A nanobody against the flagellar chaperone FlgN: reading one interface residue by residue

One aspartate gives this site its character. It sits on a helix of the target, one turn beyond a run of four leucines, so a binder here meets a negative charge right beside a greasy surface. The target is the flagellar biosynthesis protein FlgN from Desulfurobacterium, a chaperone for flagellar export; the sequence shown may be one domain of it. The binder is a nanobody, a single antibody domain that reads its target mostly through three loops, the CDRs. Structures and changes in binding alike are a computational model's predictions; none has been observed in an experiment.

Target, FlgN: MNVKEELDTLVKLLEEENILLKKGITEPKAADRLLQISKEKRNILAELAKLEAKDLNPFKETIEKIEELNKRNSLLLLNNMDMLEETVKALIPEEYIEVYSKDGKLAQNRSIFGKKV

Starting nanobody: QVQLVESGGGLVQAGDSLRVSCAGSGFTFRRFNMGWFRQAPGKEREFVASINTGGGTNYADSVRGRFTISRDNAESMMYLQMNSLKPEDTAVYYCAALVGDYSGLAFLIMANYWGQGTQVTVSS

Co-folded model of the target and the binder:
Amino acid sequence: MNVKEELDTLVKLLEEENILLKKGITEPKAADRLLQISKEKRNILAELAKLEAKDLNPFKETIEKIEELNKRNSLLLLNNMDMLEETVKALIPEEYIEVYSKDGKLAQNRSIFGKKV
Amino acid sequence: QVQLVESGGGLVQAGDSLRVSCAGSGFTFRRFNMGWFRQAPGKEREFVASINTGGGTNYADSVRGRFTISRDNAESMMYLQMNSLKPEDTAVYYCAALVGDYSGLAFLIMANYWGQGTQVTVSS
């Protein structure tokens, strides 16, 4: 394994991830690419996990960059998730939760979420 | 301000059990994967265990079967139950928090926050 190459690839993925997260995860193409980036990051990190911590010492500057980029992206991701949760709550007001007959047939305007409260 | 505070460390004899705790504050605890690391004098920090947001766990081979990680999201707490302790388990134990489901060295690289550590000493 080429550790420098793997770390440089991780930096590039994190930089692309940052751009996409700033656009928001509700865009379909951005969401698809973010999922792909997540898989690629996981593959790289699985290879790096075969190393010992001392093997990363020659790459301290790159590791510090990875740590900073990842922290920024993590905060952006958390913000996107919080916004999505609030959007869903706003779309299903509790007053409209008298829902679905026991038959379960037509209930498009009803919500079963009334039981979740 | 994010804080991770470990507690429960101490001096025990080989074969004893000990439980260490990590209290999280200043962030939405349930959204973070949590982990334990340890560092003995003169050695690199090493992965011990992690627990993801869904409750899935990973352990270092050296502790598998002896240590159990758990979390209580309502109280913003993570725990490490350490059974059958050995002198080799002597270290400062650190908790860490991470967005992303990684373990081992990957968790070390990607961790967002670290605690200050609690000393565990196992005498023979």

Residues are counted sequentially along each chain, not by an antibody scheme. The aspartate is Asp82. In the starting model the binder's Arg31, in CDR1, forms salt bridges with Asp82 and Glu85 and also lies against Leu78 and Met81, while Arg30 pairs with Glu85. Phe32 rests on Leu78. The long CDR3 does most of the remaining work: Val99 covers Ser74 and Leu78, Tyr102 and Ala106 meet Leu45, and Leu105 and Ile109 reach the hydrophobic patch around Ala49, Ala53 and Leu56. Met110 contacts Leu45 and Asn70, and its backbone hydrogen-bonds to Asn70. Asn112 hydrogen-bonds to Ser74, and Tyr113 packs against Lys71. From the framework, Glu44 lies along Lys54.

The first variant carries two CDR3 replacements, Leu98Pro and Ser103Pro. Leu98 only grazes the target's Asn70, and Ser103 has no steady partner. The pair is predicted to weaken binding greatly, and the starting design remains the running best. Neither proline is placed with confidence. Since the old side chains contribute little contact, the likelier problem is proline's stiffness in the loop.

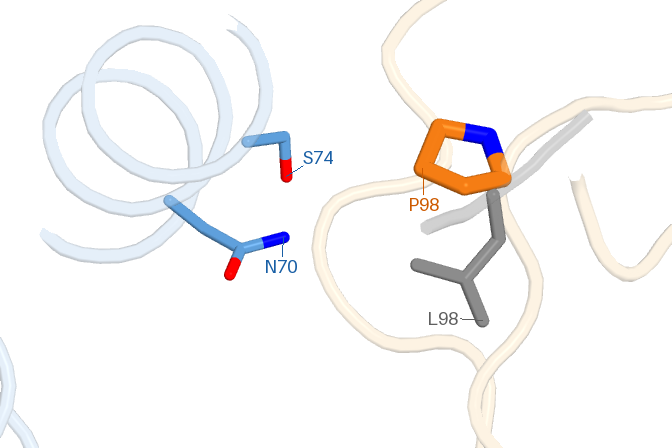
Leu98Pro, laid onto the earlier design's pose, near target residues Asn70 and Ser74; the old side chain is gray, the new one orange and the target's residues blue. These views use one predicted model apiece and draw its polar contacts as dashes; some don't hold up in repeat predictions, and the text doesn't count them.

Next come Val99Ala and Ala106Tyr. Val99 packs on the target's Ser74 and Leu78, and Ala106 on Leu45. The modelled interface deteriorates sharply, so the start is kept. The model settles on no position for either new residue. Alanine offers less surface to Leu78, and tyrosine is far bulkier than the alanine it replaces; either could be to blame.

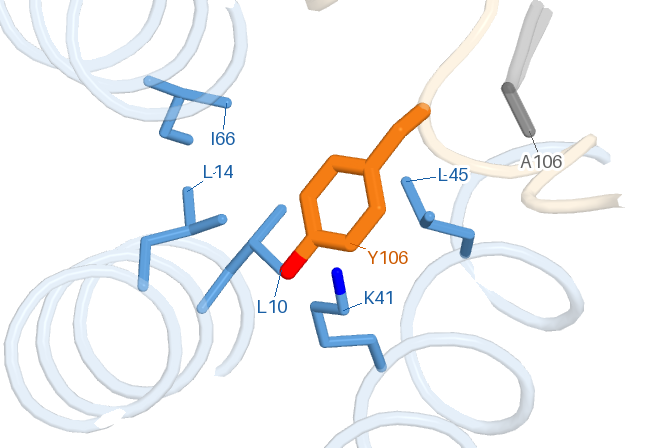
Ala106Tyr, laid onto the earlier design's pose, with target residues including Leu45, Lys41 and Ile66.

The following variant combines Leu105Gly with Ile109Val. Leu105 touches the target's Ala49, Leu51, Ala53 and Leu56; Ile109 touches Leu48 and Leu56. The calculation disfavors the pair, and it is not carried forward. The new contacts are uncertain. Glycine has no side chain to cover the patch and valine is slightly smaller than isoleucine, so lost hydrophobic surface is a reasonable inference.

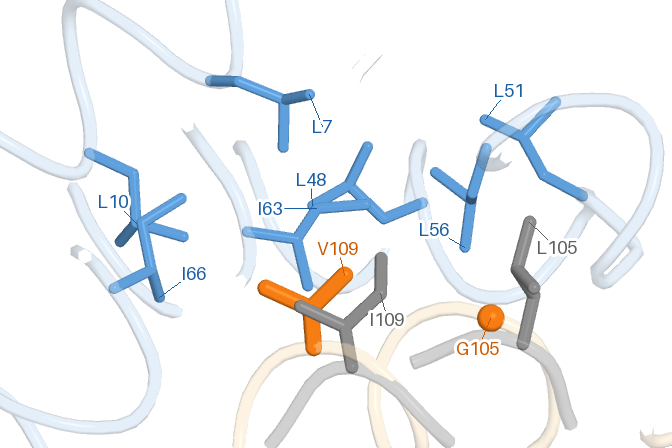
Leu105Gly and Ile109Val near target residues Leu48, Leu51, Leu56 and Ile63.

Leu98Met and Leu105Tyr are tried together on the same starting design. Leu98 brushes Asn70, while Leu105 fills the patch formed by Ala49, Leu51, Ala53 and Leu56. The modelled interaction becomes much weaker, and the running best stands. Neither replacement has a dependable placement. Tyrosine is larger than leucine and brings a polar hydroxyl to a mostly greasy patch, which may suit it poorly, though methionine's share is unknown.

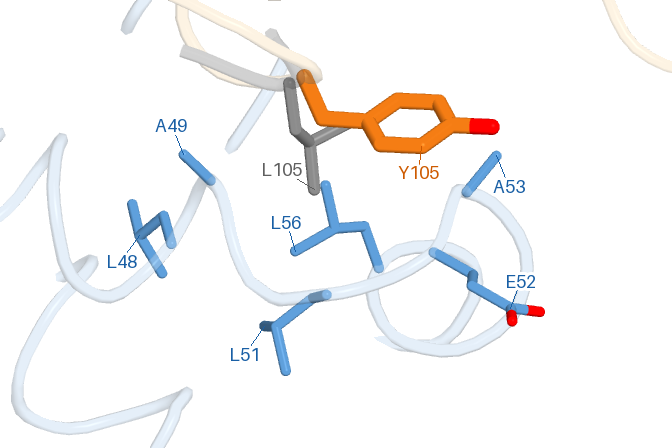
Leu105Tyr near target residues Ala49, Leu51, Glu52, Ala53 and Leu56.

A single replacement follows in CDR1, Arg31His, at the residue that pairs with Asp82 and Glu85 while lying on Leu78 and Met81. It is predicted to weaken binding, and arginine is retained. Histidine still covers Leu78 and Met81, but both salt bridges are gone, and elsewhere the binder's Leu105 loses Ala49. Histidine is mostly uncharged at neutral pH, so it probably answers the two acids less well.

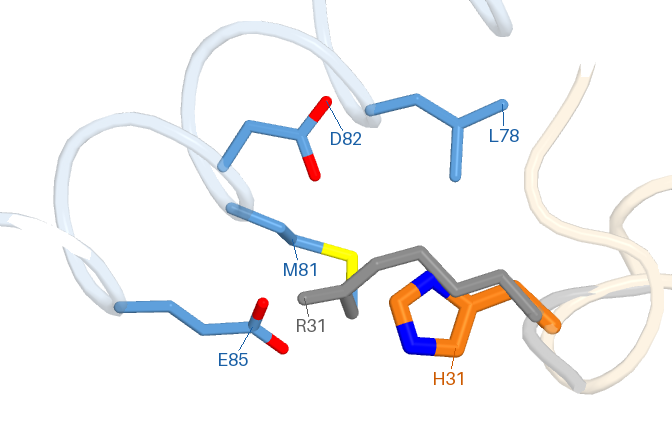
Arg31His near target residues Leu78, Met81, Asp82 and Glu85.

Asp101Ser and Tyr102Pro change neighbors in CDR3. Asp101 lightly touches the target's Arg42, and Tyr102 packs on Leu45. This variant is strongly disfavored by the calculation and is set aside. The model commits to no contacts for the new residues. Serine lacks aspartate's negative charge near Arg42, and proline lacks the aromatic ring that meets Leu45; the two effects cannot be separated.

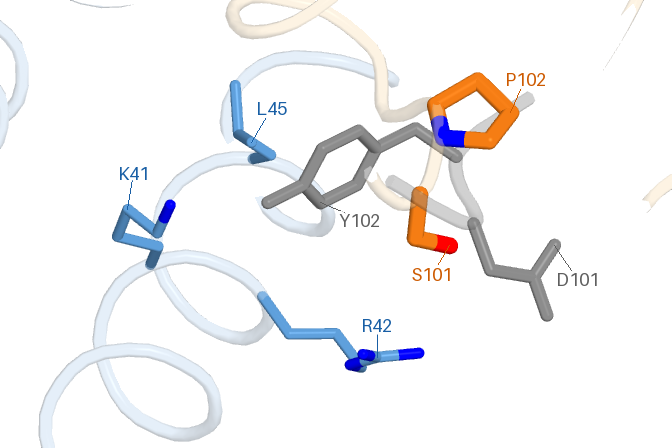
Asp101Ser and Tyr102Pro, laid onto the earlier design's pose, near target residues Lys41, Arg42 and Leu45.

Ser103Pro now appears alone, still on the starting design, where Ser103 makes no steady contact. The modelled interface deteriorates, and serine stays. Proline does graze Leu45, Ala46 and Ala49, so contacts alone do not account for the loss; stiffening of the loop may. The earlier pair with Leu98Pro fares worse still, which suggests that Pro98 adds harm of its own in this version of the loop.

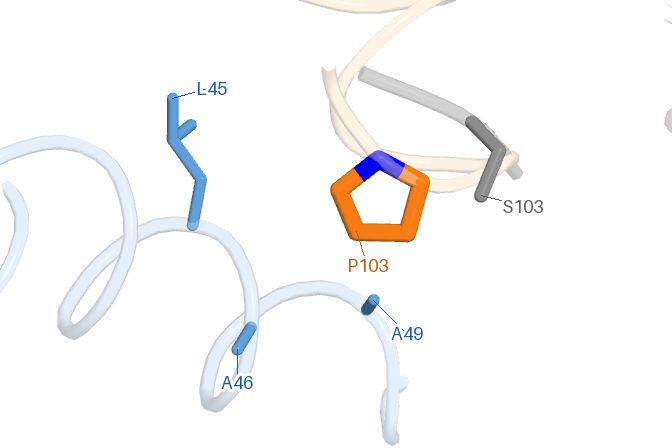
Ser103Pro near target residues Leu45, Ala46 and Ala49.

At the next position, Val99Asp replaces the valine that packs on Ser74 and Leu78. The modelled interaction gets much weaker, and valine is kept. No reliable contacts are assigned to the aspartate. A negative charge placed against a leucine, with no positive partner evident there, is the likely cause.

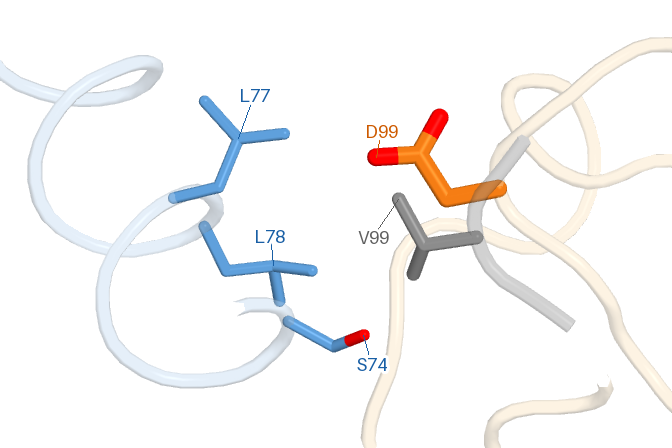
Val99Asp near target residues Ser74, Leu77 and Leu78.

Phe32Ile returns to CDR1, where the phenylalanine rests on the target's Leu78. The replacement is predicted to weaken binding, and the running best is unchanged. Isoleucine's position is not settled. Both side chains are hydrophobic, so greasiness alone seems insufficient; the larger, aromatic surface of phenylalanine probably matters.

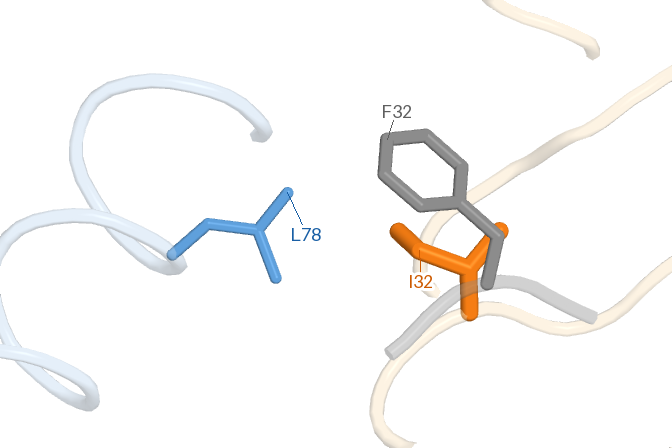
Phe32Ile near target residue Leu78.

Tyr102Leu and Ile109Asn are introduced together. Tyr102 packs on Leu45, and Ile109 on Leu48 and Leu56. The calculation turns heavily against this variant, which goes no further. Its new contacts cannot be trusted. Asparagine puts a polar group among leucines, a plausible cost, while leucine removes an aromatic ring; the pair does not show which matters more.

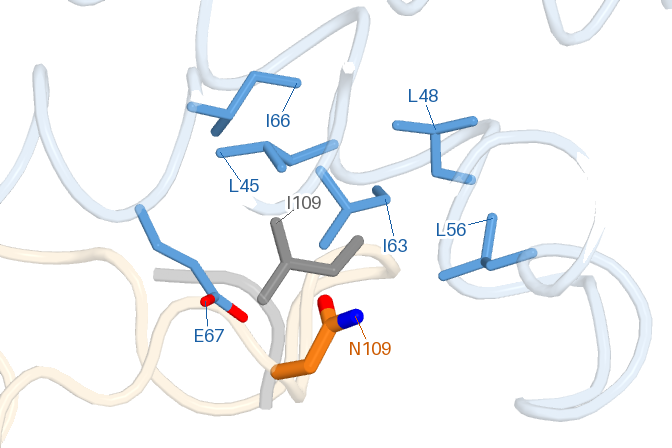
Ile109Asn, laid onto the earlier design's pose, near target residues Leu45, Leu48, Leu56 and Ile63.

Val99Pro tests the valine position again, at the contact with Ser74 and Leu78. Binding is predicted to weaken greatly, and valine remains. The proline has no firm placement. It is uncharged and fairly hydrophobic, so the objection that fits aspartate does not apply here; proline's restricted backbone is the likelier fault.

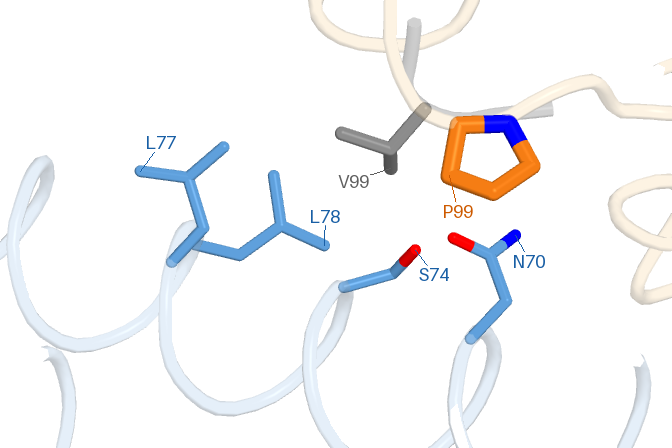
Val99Pro, laid onto the earlier design's pose, near target residues Asn70, Ser74, Leu77 and Leu78.

Ser103Pro comes back, this time with Leu108Gly. Ser103 has no steady contact, and Leu108 only grazes the target's Ala53. The modelled interface improves, and both replacements are carried forward in a new running best. Pro103 lightly touches Ala49, and Gly108 lightly touches Glu67. Glu44 gains a hydrogen bond to Asn57, while Leu105 gives up Ala49. As Ser103Pro alone is disfavored, the gain depends on Gly108 being present, perhaps because glycine lends the loop flexibility.

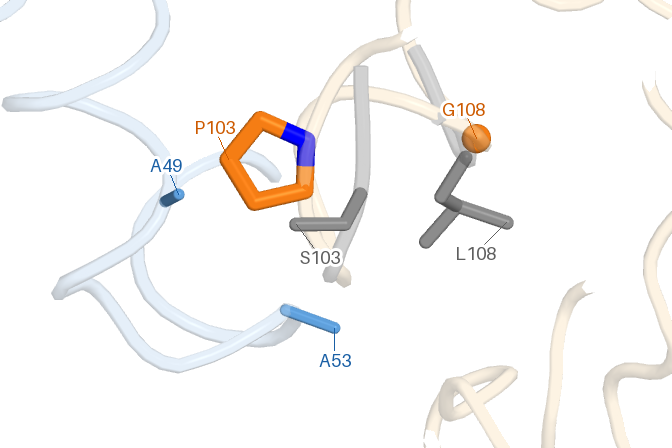
Ser103Pro and Leu108Gly near target residues Ala49 and Ala53.

On this new background, Tyr102Phe is paired with Asn112Gly. Tyr102 packs on Leu45, and Asn112 hydrogen-bonds to Ser74. The modelled interaction weakens greatly, so both original residues stay. Neither newcomer is confidently placed. Phenylalanine keeps the ring but drops the hydroxyl, and glycine has no side chain with which to hydrogen-bond to Ser74; the second loss is the more readily explained.

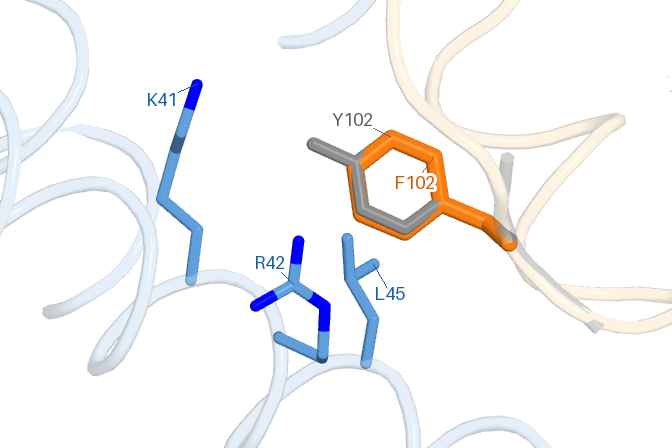
Tyr102Phe near target residues Lys41, Arg42 and Leu45.

Leu105Pro and Tyr113Phe come next. Leu105 now packs on Leu51, Ala53 and Leu56, and Tyr113 on Lys71. The pair is disfavored by a wide margin, and the running best is unaltered. The model leaves both new side chains unresolved. Proline is smaller and stiffer than leucine, which may spoil its fit to the patch; the part played by Tyr113Phe is unclear.

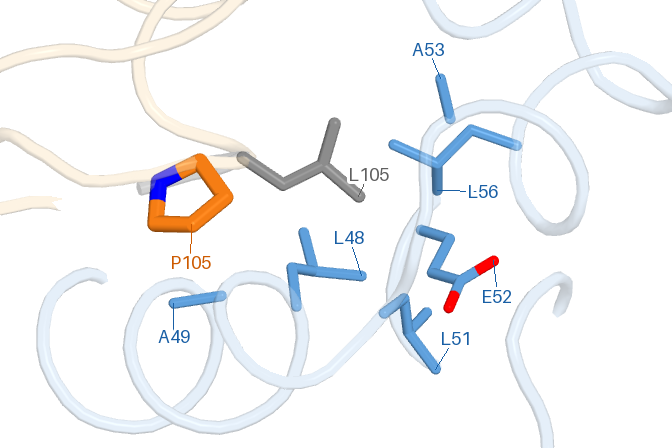
Leu105Pro near target residues Leu51, Glu52, Ala53 and Leu56.

Phe32Gln and Ile109Phe change both loops at once. Phe32 rests on Leu78, and Ile109 on Leu48, Leu56 and Ile63. The predicted interface becomes far poorer, and neither replacement is kept. Their contacts remain undetermined. Glutamine is polar where Leu78 offers a greasy surface, and phenylalanine is bulkier than isoleucine, so either may contribute.

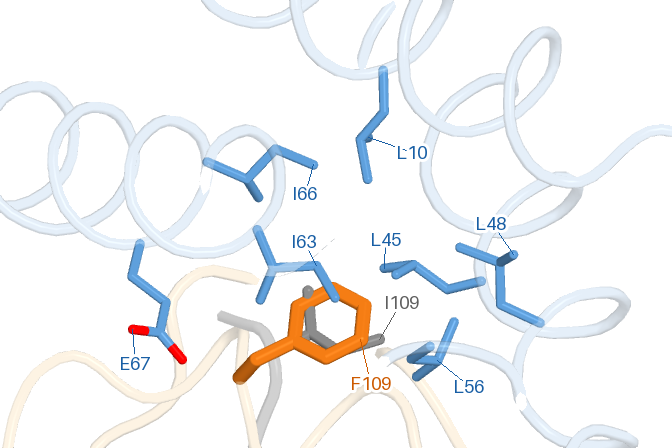
Ile109Phe near target residues Leu48, Leu56, Ile63 and Ile66.

Leu98Pro is then made alone on the running best, which already holds Pro103 and Gly108. Leu98 barely reaches Asn70. The replacement is predicted to strengthen binding greatly and is carried forward. Yet Pro98 has no steady contact, Leu105 loses Leu51, and Ile109 loses Leu48 and Leu56, so the contacts do not explain the gain. Together with Pro103 but without Gly108, the same proline is disfavored; its value appears to depend on the surrounding loop.

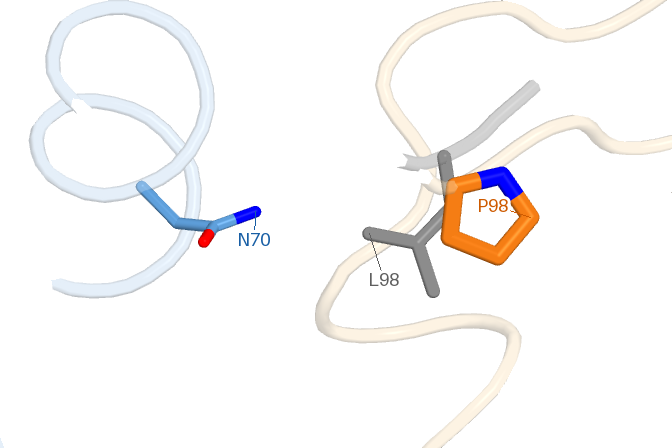
Leu98Pro near target residue Asn70.

Arg30Ser and Leu105Ile are added next. Arg30 no longer has a steady contact in the running best, and Leu105 packs on Glu52, Ala53 and Leu56. The calculation favors the pair, and both replacements are retained. Ser30 is likewise without a steady partner, while Ile105 keeps Ala53 and Leu56 but not Glu52. Isoleucine preserves the hydrophobic character this patch suits, but the contacts do not show where the gain arises.

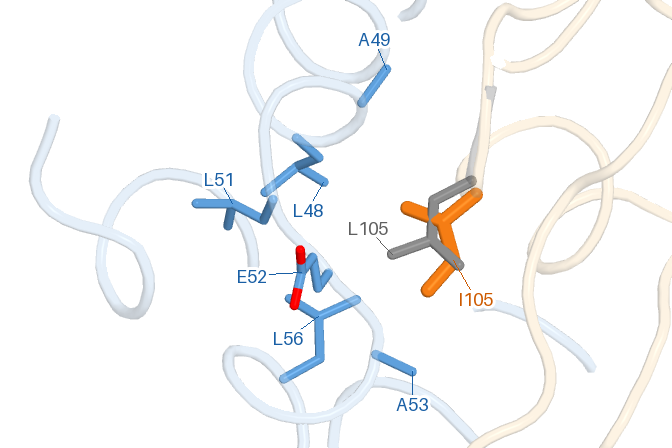
Leu105Ile near target residues Glu52, Ala53 and Leu56.

Asp101Asn and Ala111Val are made on that design. Asp101's backbone hydrogen-bonds to Arg42, and Ala111 brushes Lys71. Binding is predicted to weaken greatly, and both are dropped. The new residues have no trustworthy placement. Asparagine, like the serine tried earlier, removes the negative charge near Arg42, a possible cause, but the added bulk of valine cannot be excluded.

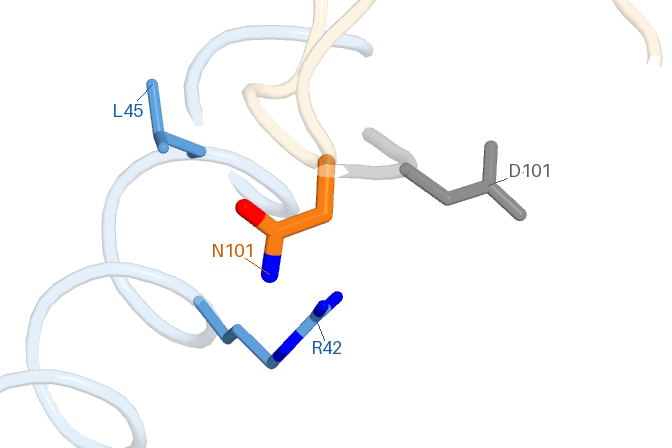
Asp101Asn, laid onto the earlier design's pose, near target residues Arg42 and Leu45.

The overall best is therefore the variant with Arg30Ser, Leu98Pro, Ser103Pro, Leu105Ile and Leu108Gly, predicted to bind far better than the start.

Final nanobody: QVQLVESGGGLVQAGDSLRVSCAGSGFTFSRFNMGWFRQAPGKEREFVASINTGGGTNYADSVRGRFTISRDNAESMMYLQMNSLKPEDTAVYYCAAPVGDYPGIAFGIMANYWGQGTQVTVSS

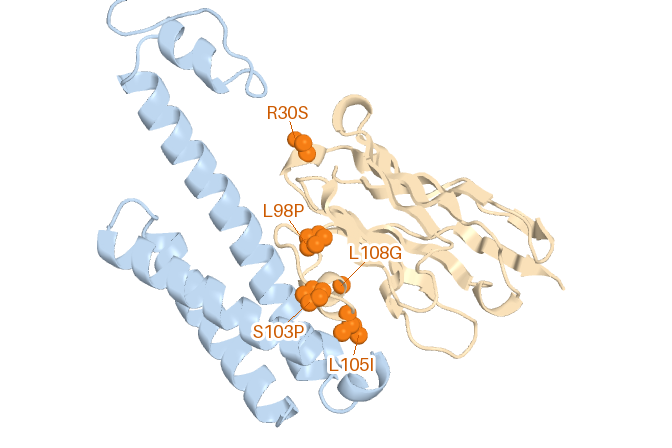
The whole final complex, with the target pale blue, the nanobody pale orange and the side chains that differ from the start shown as orange spheres.

What the predictions favor for this target begins with a positive charge at position 31: arginine holds Asp82 and rests on Leu78, and histidine does less well. Position 32 favors phenylalanine over isoleucine on Leu78. Position 99 favors valine; a charge or a proline there is strongly disfavored, and alanine fares badly in a pair. Position 105 wants a medium-sized aliphatic side chain against Ala53 and Leu56, with leucine and isoleucine both accepted, while glycine, tyrosine and proline appear only in disfavored pairs.

Other lessons are less certain because the edits came together. Tyr102, Asp101 and Asn112 are best kept, given their contacts with Leu45, Arg42 and Ser74. Ile109 also looks worth keeping, although its contacts fade in the final model. Met110 and Glu44 contact the target throughout but are never varied. Position 30 seems able to do without its charge. Prolines at 98 and 103 are favored only alongside Gly108, so a loop replacement is best judged again whenever its surroundings change.